Side-chain replacements in a nanobody directed at a DUF2573 protein

The helical site on this DUF2573 domain-containing protein from Paenibacillaceae sets aromatic and aliphatic side chains beside a run of mixed positive and negative charges. A binder must cover nonpolar surface while finding partners for the charged groups it shields from water. The binder here is a nanobody (VHH). None of its variants was made or tested, and all structures and binding outcomes are computed.

Target sequence: MSEKKEVLVPELEELLHKFTELLTGEATPERIEMVKVWCLYTTMAKAMPPLIQHWGSEPEHQDARNQIREIIEQIKQWNQAKNQTH

Starting nanobody: EVQLVESGGGLVQAGGSLRLFCAASGFTISNYDMAWLRQAPGKRREWVAYISERGLALYADSVRDRFTISRDNAKNTVSLQMNSLKPEDTAIYFCAASQFPPPLEDMWPELGDHWGQGTQVTVSS

A model of the two together, with the target as the first chain:
Amino acid sequence: MSEKKEVLVPELEELLHKFTELLTGEATPERIEMVKVWCLYTTMAKAMPPLIQHWGSEPEHQDARNQIREIIEQIKQWNQAKNQTH
Amino acid sequence: EVQLVESGGGLVQAGGSLRLFCAASGFTISNYDMAWLRQAPGKRREWVAYISERGLALYADSVRDRFTISRDNAKNTVSLQMNSLKPEDTAIYFCAASQFPPPLEDMWPELGDHWGQGTQVTVSS
Repeated sequence: MSEKKEVLVPELEELLHKFTELLTGEATPERIEMVKVWCLYTTMAKAMPPLIQHWGSEPEHQDARNQIREIIEQIKQWNQAKNQTH
Repeated sequence: EVQLVESGGGLVQAGGSLRLFCAASGFTISNYDMAWLRQAPGKRREWVAYISERGLALYADSVRDRFTISRDNAKNTVSLQMNSLKPEDTAIYFCAASQFPPPLEDMWPELGDHWGQGTQVTVSS
């Protein structure tokens, strides 16, 4: 018996694929997962900045905070590098 | 007392150069991402340059190739070298620090932890 993740809006995966390609230059499975994290974090940070700041200051969240930092920085770097070509 | 103090602003002719400095006191910048933002009269504060705690530098398209951001953790300072200045660069320039980089650069106003008071840069034609 295989476990499958339920996808409530399957067409969103296609949109996310295209969004990832336009944002980073390439839509690999790894990049798509990173962009999902970036989108969720960005949405929460825009909606409730104090929540993100409090959550990120707690010591038990340090590893997660560092992973999010690396994802954000990598996406910014890919986006800026894409804009420099042509 | 936590403080960021900008210096190095002034009046310069178009095509000239200027170097801004930001000195931190009351905290060490080694664990912070640092940024320069600017605000022209009647406009919103906009991001100019960013340097991560690890030294990754990114720039707004309008200043790329002309501006260079640097950090000196030993001196607790950040600098912005501005070359080939244009009248459009006229603004108050602010230094900011954040322990966690904003995912979008326009979020610095909401997510920046510490701010300087600003230094005026005026570029005449």

Numbering runs sequentially along each chain, without an antibody scheme, and residues belong to the binder unless labelled as the target's. Each step modifies the running best, initially the starting nanobody, and is compared with it. Only improvements are carried forward.

According to the prediction, P103->Y/D113->E makes the binder worse at holding the target. In CDR3, P103 lies against target W38, Y41 and T42 and makes a backbone hydrogen bond to that tryptophan, whereas D113 only grazes target Q53. The variant has no reliable pose, so its contacts are unknown.

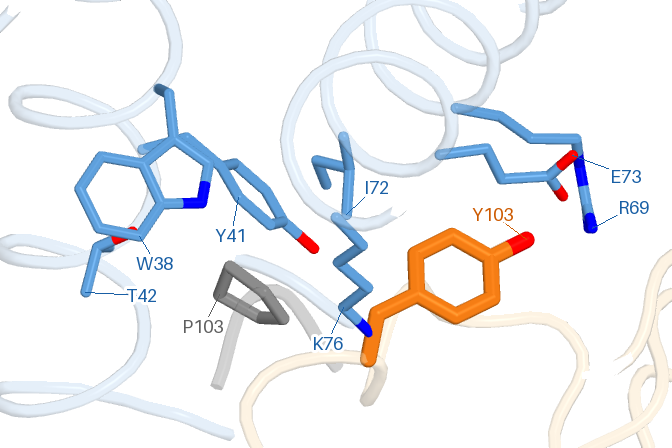
P103->Y on the earlier pose near target W38, Y41 and T42, with the old side chain gray, the new one orange and target residues blue. Dashes in these pictures mark polar contacts in a single prediction; only those that persist from model to model count as bonds in the text.

With D33->E/P103->Y, modelled binding is likely looser than in the running best. D33, in CDR1, forms a salt bridge with target R69. Glutamate keeps the charge while tyrosine adds bulk to CDR3, but the complex is too uncertain to show what either does.

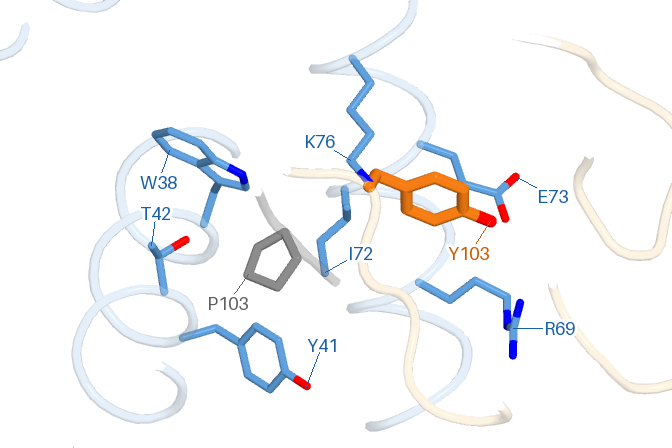
P103->Y on the earlier pose near target W38, Y41 and T42.

Given P109->K/L111->F, the binder is expected to bind less readily. In CDR3, L111 rests on target P49, and P109 has no lasting contact. No dependable pose emerges, and either a more flexible loop or the bulkier ring could be responsible.

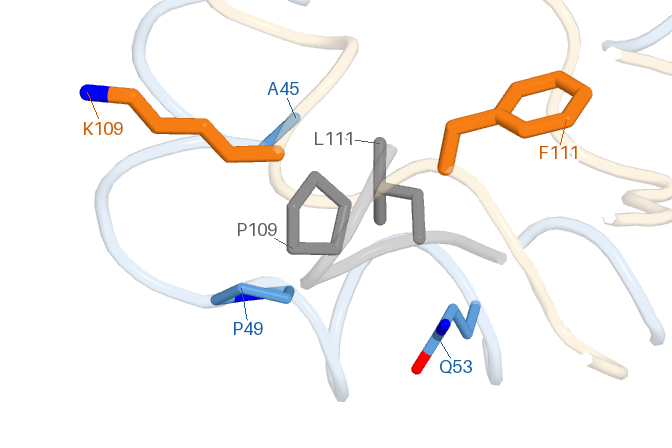
P109->K/L111->F on the earlier pose near target A45, P49 and Q53.

The prediction is that P103->Y/L111->Y makes the binder better at holding the target, and the pair is kept. The pose shifts, placing Y103 against target F19, W38 and C39, a largely nonpolar patch suited to a ring, while position 111 moves from target P49 to target K46. Y50 now meets target K76, S52 meets target E73, and E53 gains a salt bridge to target R65, although F100, P101 and L104 each give up an earlier contact. Since Y103 also appears in two poorer variants, its value seems to depend on the accompanying replacement.

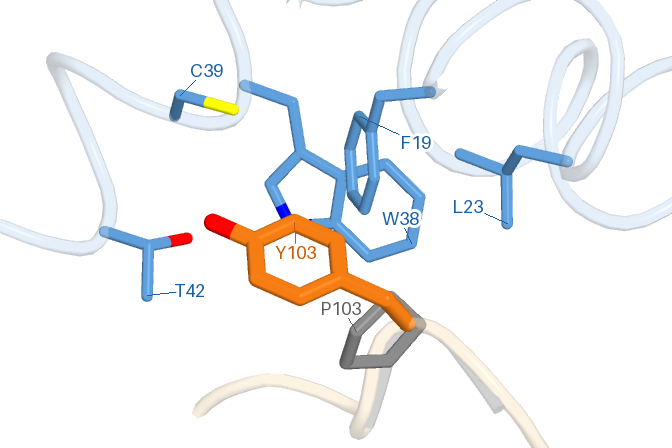
P103->Y near target F19, W38 and C39, with the old binder laid onto the new pose.

With L58->M, computed binding is likely far looser than in the running best. L58, in CDR2, lies against target K76 and Q80, and the methionine variant cannot be placed with confidence. Branched leucine may fit the aliphatic stems of these polar residues better than a flexible, unbranched chain does.

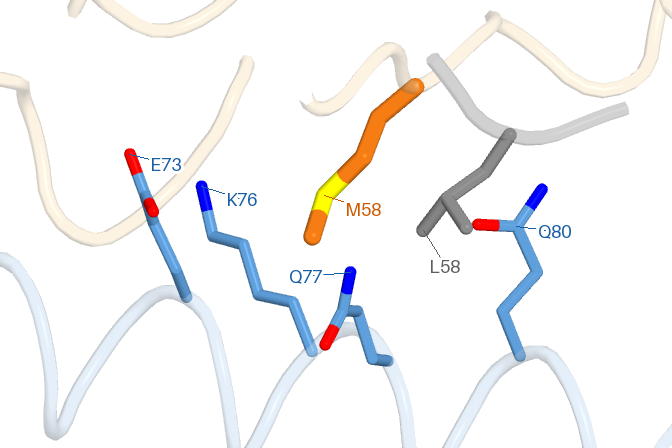
L58->M near target K76, Q77 and Q80.

Carrying R54->Q/F100->Y, the binder is predicted to bind much less readily. R54, in CDR2, forms a salt bridge with target E70, and F100, in CDR3, covers target Y41 and A45. The pose is unresolved, but removing the charge and bringing a hydroxyl to a nonpolar contact are both plausible costs.

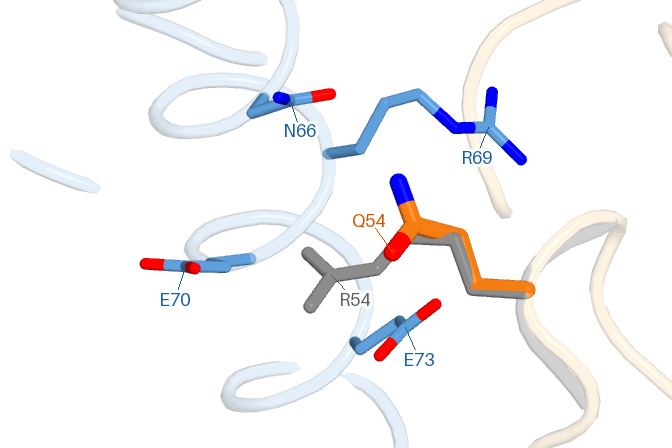
R54->Q on the earlier pose near target E70 and E73.

By the prediction, D33->E improves the binder's hold on the target, and it joins the running best. The salt bridge to target R69 persists, and F100 gains contact with the same arginine. The extra methylene may let the charges pair in a geometry that suits the shifted pose.

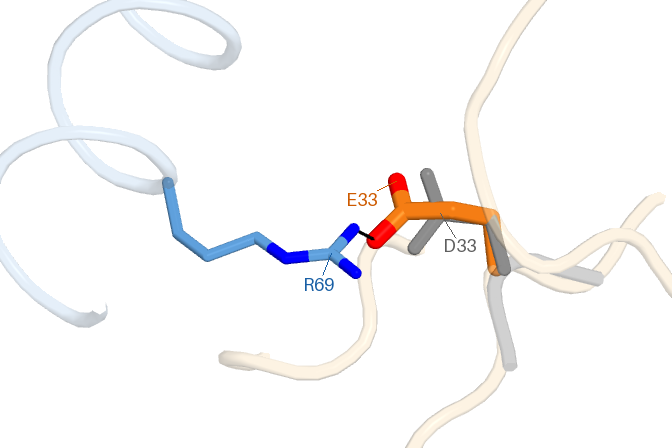
D33->E beside target R69.

With Y103->P/L104->F, the binder is expected to be far looser than the running best. Y103 now lies against target L23, W38 and C39, while L104 only brushes target L23, K76 and N79. No trustworthy pose results; proline may leave the patch uncovered, or phenylalanine may crowd its edge.

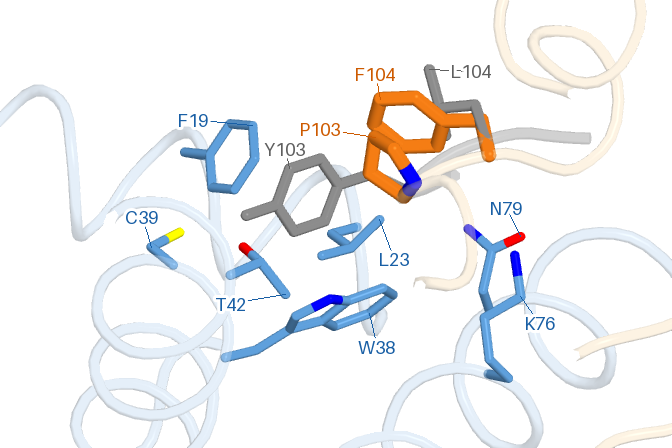
Y103->P/L104->F on the earlier pose near target L23, W38, C39 and N79.

After P109->K, the modelled binder engages the target much less readily. Contacts do not explain this, since P109 has no steady partner and the variant has no clear placement. Proline restricts the backbone and may help to shape CDR3.

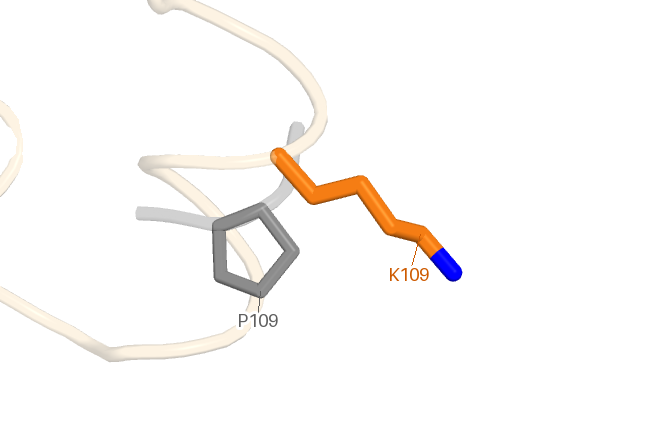
P109->K on the earlier pose, with no target residue close enough to draw.

According to the prediction, S52->K/R54->H makes the binder far worse at holding the target. In CDR2, S52 hydrogen-bonds to target E73, and R54 now forms salt bridges with target E70 and E73. The new contacts are uncertain. Lysine may be too long for the serine's place despite its complementary charge, and histidine is shorter than arginine and mostly neutral.

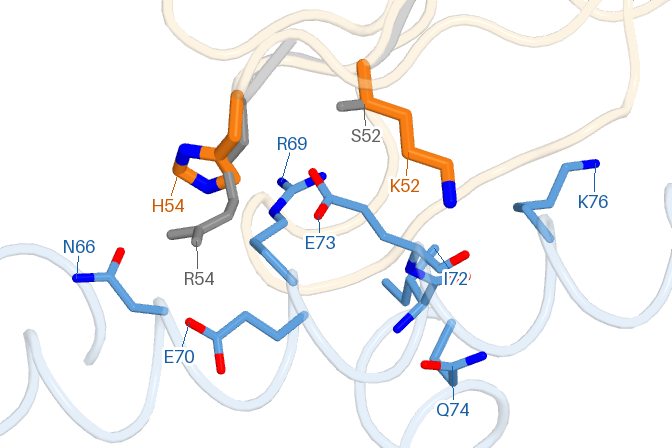
S52->K/R54->H on the earlier pose near target E70 and E73.

With R54->K/Y59->H, predicted binding is much looser than in the running best, and no convincing pose is found. Lysine keeps the charge facing target E70 and E73 but lacks the broad guanidinium group that can span both. Y59, also in CDR2, makes a backbone hydrogen bond to target Q80, so its replacement may contribute too.

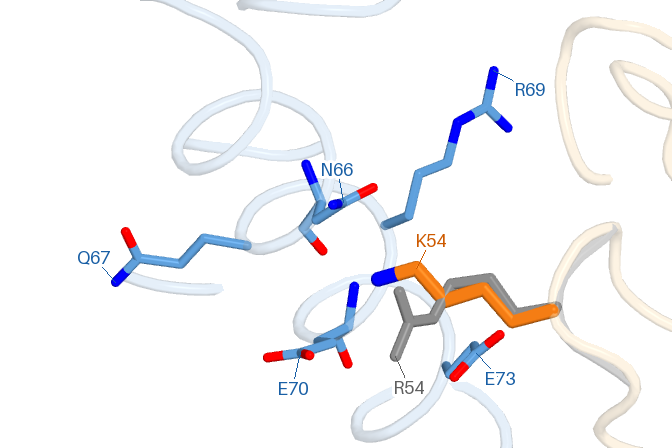
R54->K on the earlier pose near target N66, E70 and E73.

Given P101->A/Y103->F, the binder is expected to bind far less readily. P101 sits against target W38, I72 and K76, and alanine offers less surface and rigidity. Phenylalanine keeps the ring at 103 but drops its hydroxyl. The variant is not reliably placed, and the two effects cannot be separated.

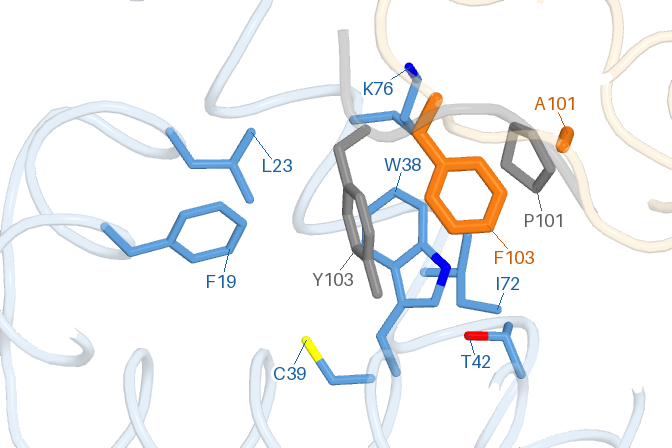
P101->A/Y103->F on the earlier pose near target W38, C39, I72 and K76.

The prediction is that G112->A/D113->E makes the binder better at holding the target, and both are retained. Neither CDR3 position touches the target steadily before or after, so contacts offer no explanation. One possibility is that alanine, being less flexible than glycine, steadies the loop.

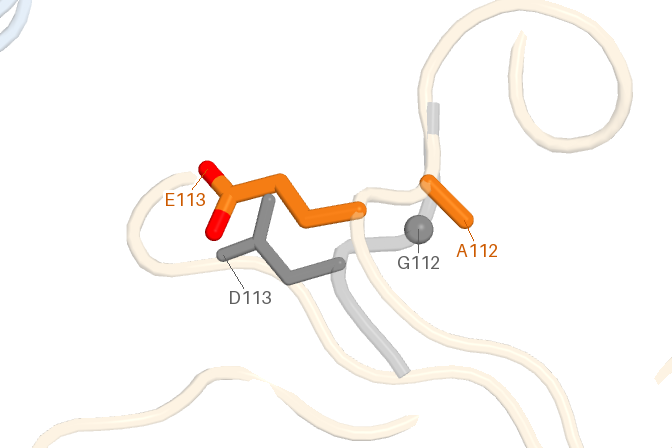
G112->A/D113->E, with no target residue close enough to draw.

With Y103->P/E105->D, modelled binding is likely far looser than in the running best. Y103 covers target F19, L23, W38 and C39 and makes a backbone hydrogen bond to target K76. Proline reaches only target W38 and T42, with the backbone bond moving to the tryptophan. D105 preserves the salt bridge to target K76, but E33 now lies near the like charge of target E73. Lost aromatic packing is a plausible cause, though the shorter acid may also matter.

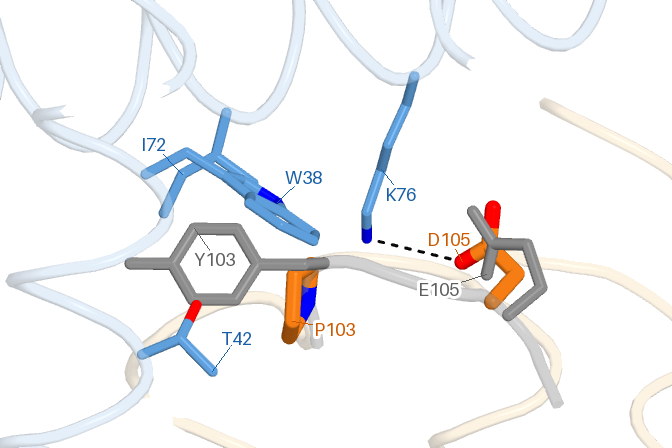
Y103->P/E105->D near target W38, T42 and K76, with the old binder laid onto the new pose.

Carrying P101->N/Y103->R, the binder is predicted to bind much less readily. Both original residues lean on target W38, and the variant has no well-defined pose. An amide and a charged group are probably costly to bury on this nonpolar surface.

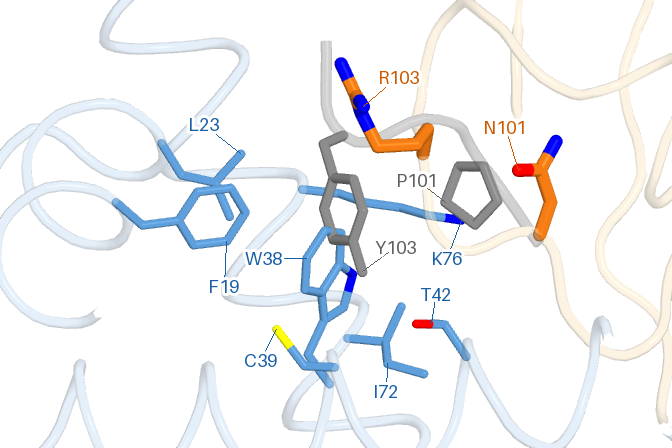
P101->N/Y103->R near target F19, L23, W38 and I72.

By the prediction, R54->N greatly weakens the binder's hold on the target. Arginine pairs with target E70 and E73 and hydrogen-bonds to the backbone of target N66. Asparagine touches and hydrogen-bonds to target E73 alone. Y111 regains target K46, but F100 loses target I72 and Y103 loses target L23. This single replacement suggests that a short, neutral donor cannot match arginine's reach and charge.

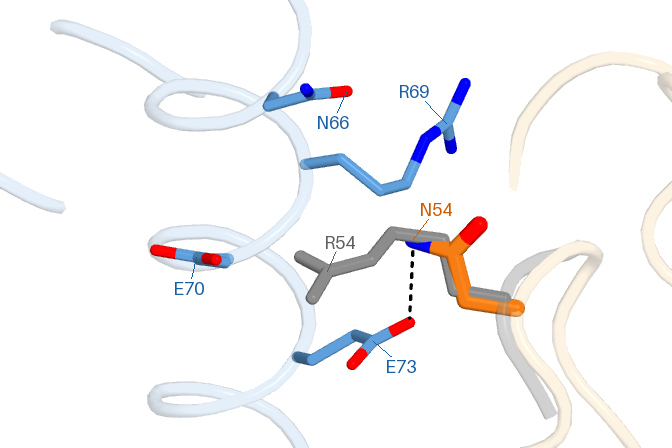
R54->N near target N66, E70 and E73.

With E33->Y, the binder is expected to be far looser than the running best. Tyrosine cannot reproduce the salt bridge to target R69, and the variant's placement is uncertain. Together with the aspartate and glutamate results, this points to a need for an acid here.

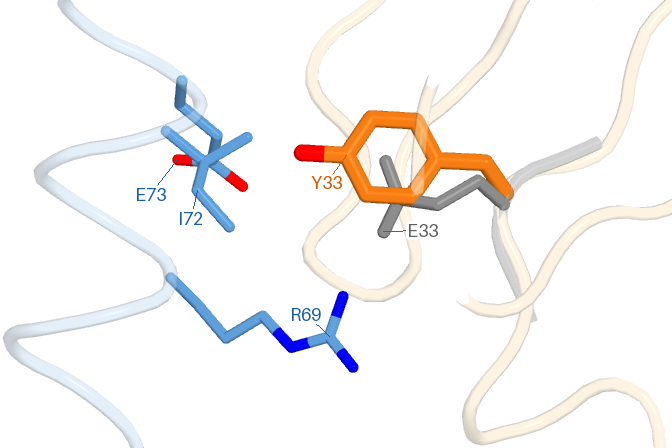
E33->Y on the earlier pose near target R69, I72 and E73.

After F100->Y/Y103->K, the modelled binder engages the target far less readily, with no credible pose. F100 is surrounded by target Y41, T42, A45, R69 and I72, which may leave little room for a hydroxyl. Lysine at 103 would also bring a charge to the nonpolar patch, so either replacement could be at fault.

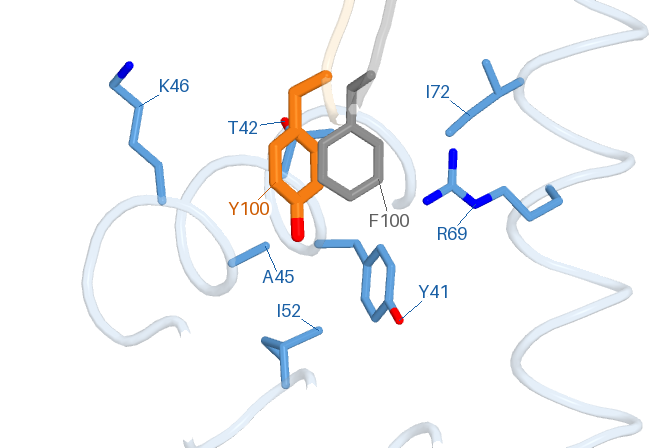
F100->Y on the earlier pose near target Y41, T42, A45, R69 and I72.

The best design overall carries D33->E/P103->Y/L111->Y/G112->A/D113->E. It is predicted to be far better than the starting nanobody, although its interface is modelled with only moderate confidence.

Final nanobody: EVQLVESGGGLVQAGGSLRLFCAASGFTISNYEMAWLRQAPGKRREWVAYISERGLALYADSVRDRFTISRDNAKNTVSLQMNSLKPEDTAIYFCAASQFPPYLEDMWPEYAEHWGQGTQVTVSS

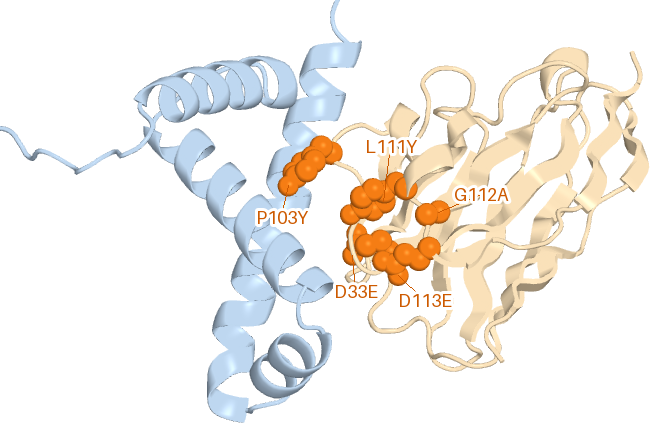
The whole final complex, with the target pale blue, the binder pale orange and side chains that differ from the start as orange spheres.

The predictions favor a binder that matches the target's charged helix and covers the adjoining nonpolar surface. Single replacements support glutamate at 33 for target R69, arginine at 54 for target E70 and E73, and leucine at 58 against target K76 and Q80. The small hydrogen-bonding S52 and the acids E53 and E105 extend this polar network. In CDR3, F100, P101 and Y103 supply rings for the surface around target F19, L23, W38, Y41 and I72, though the evidence comes from paired replacements, and Y103 enters successfully only alongside Y111. Away from steady contact, the predictions favor proline at 109 and the A112/E113 pair. They argue against neutralizing 33 or 54, placing methionine at 58 or lysine at 109, and shrinking the rings at 100, 101 and 103 or making those positions more polar.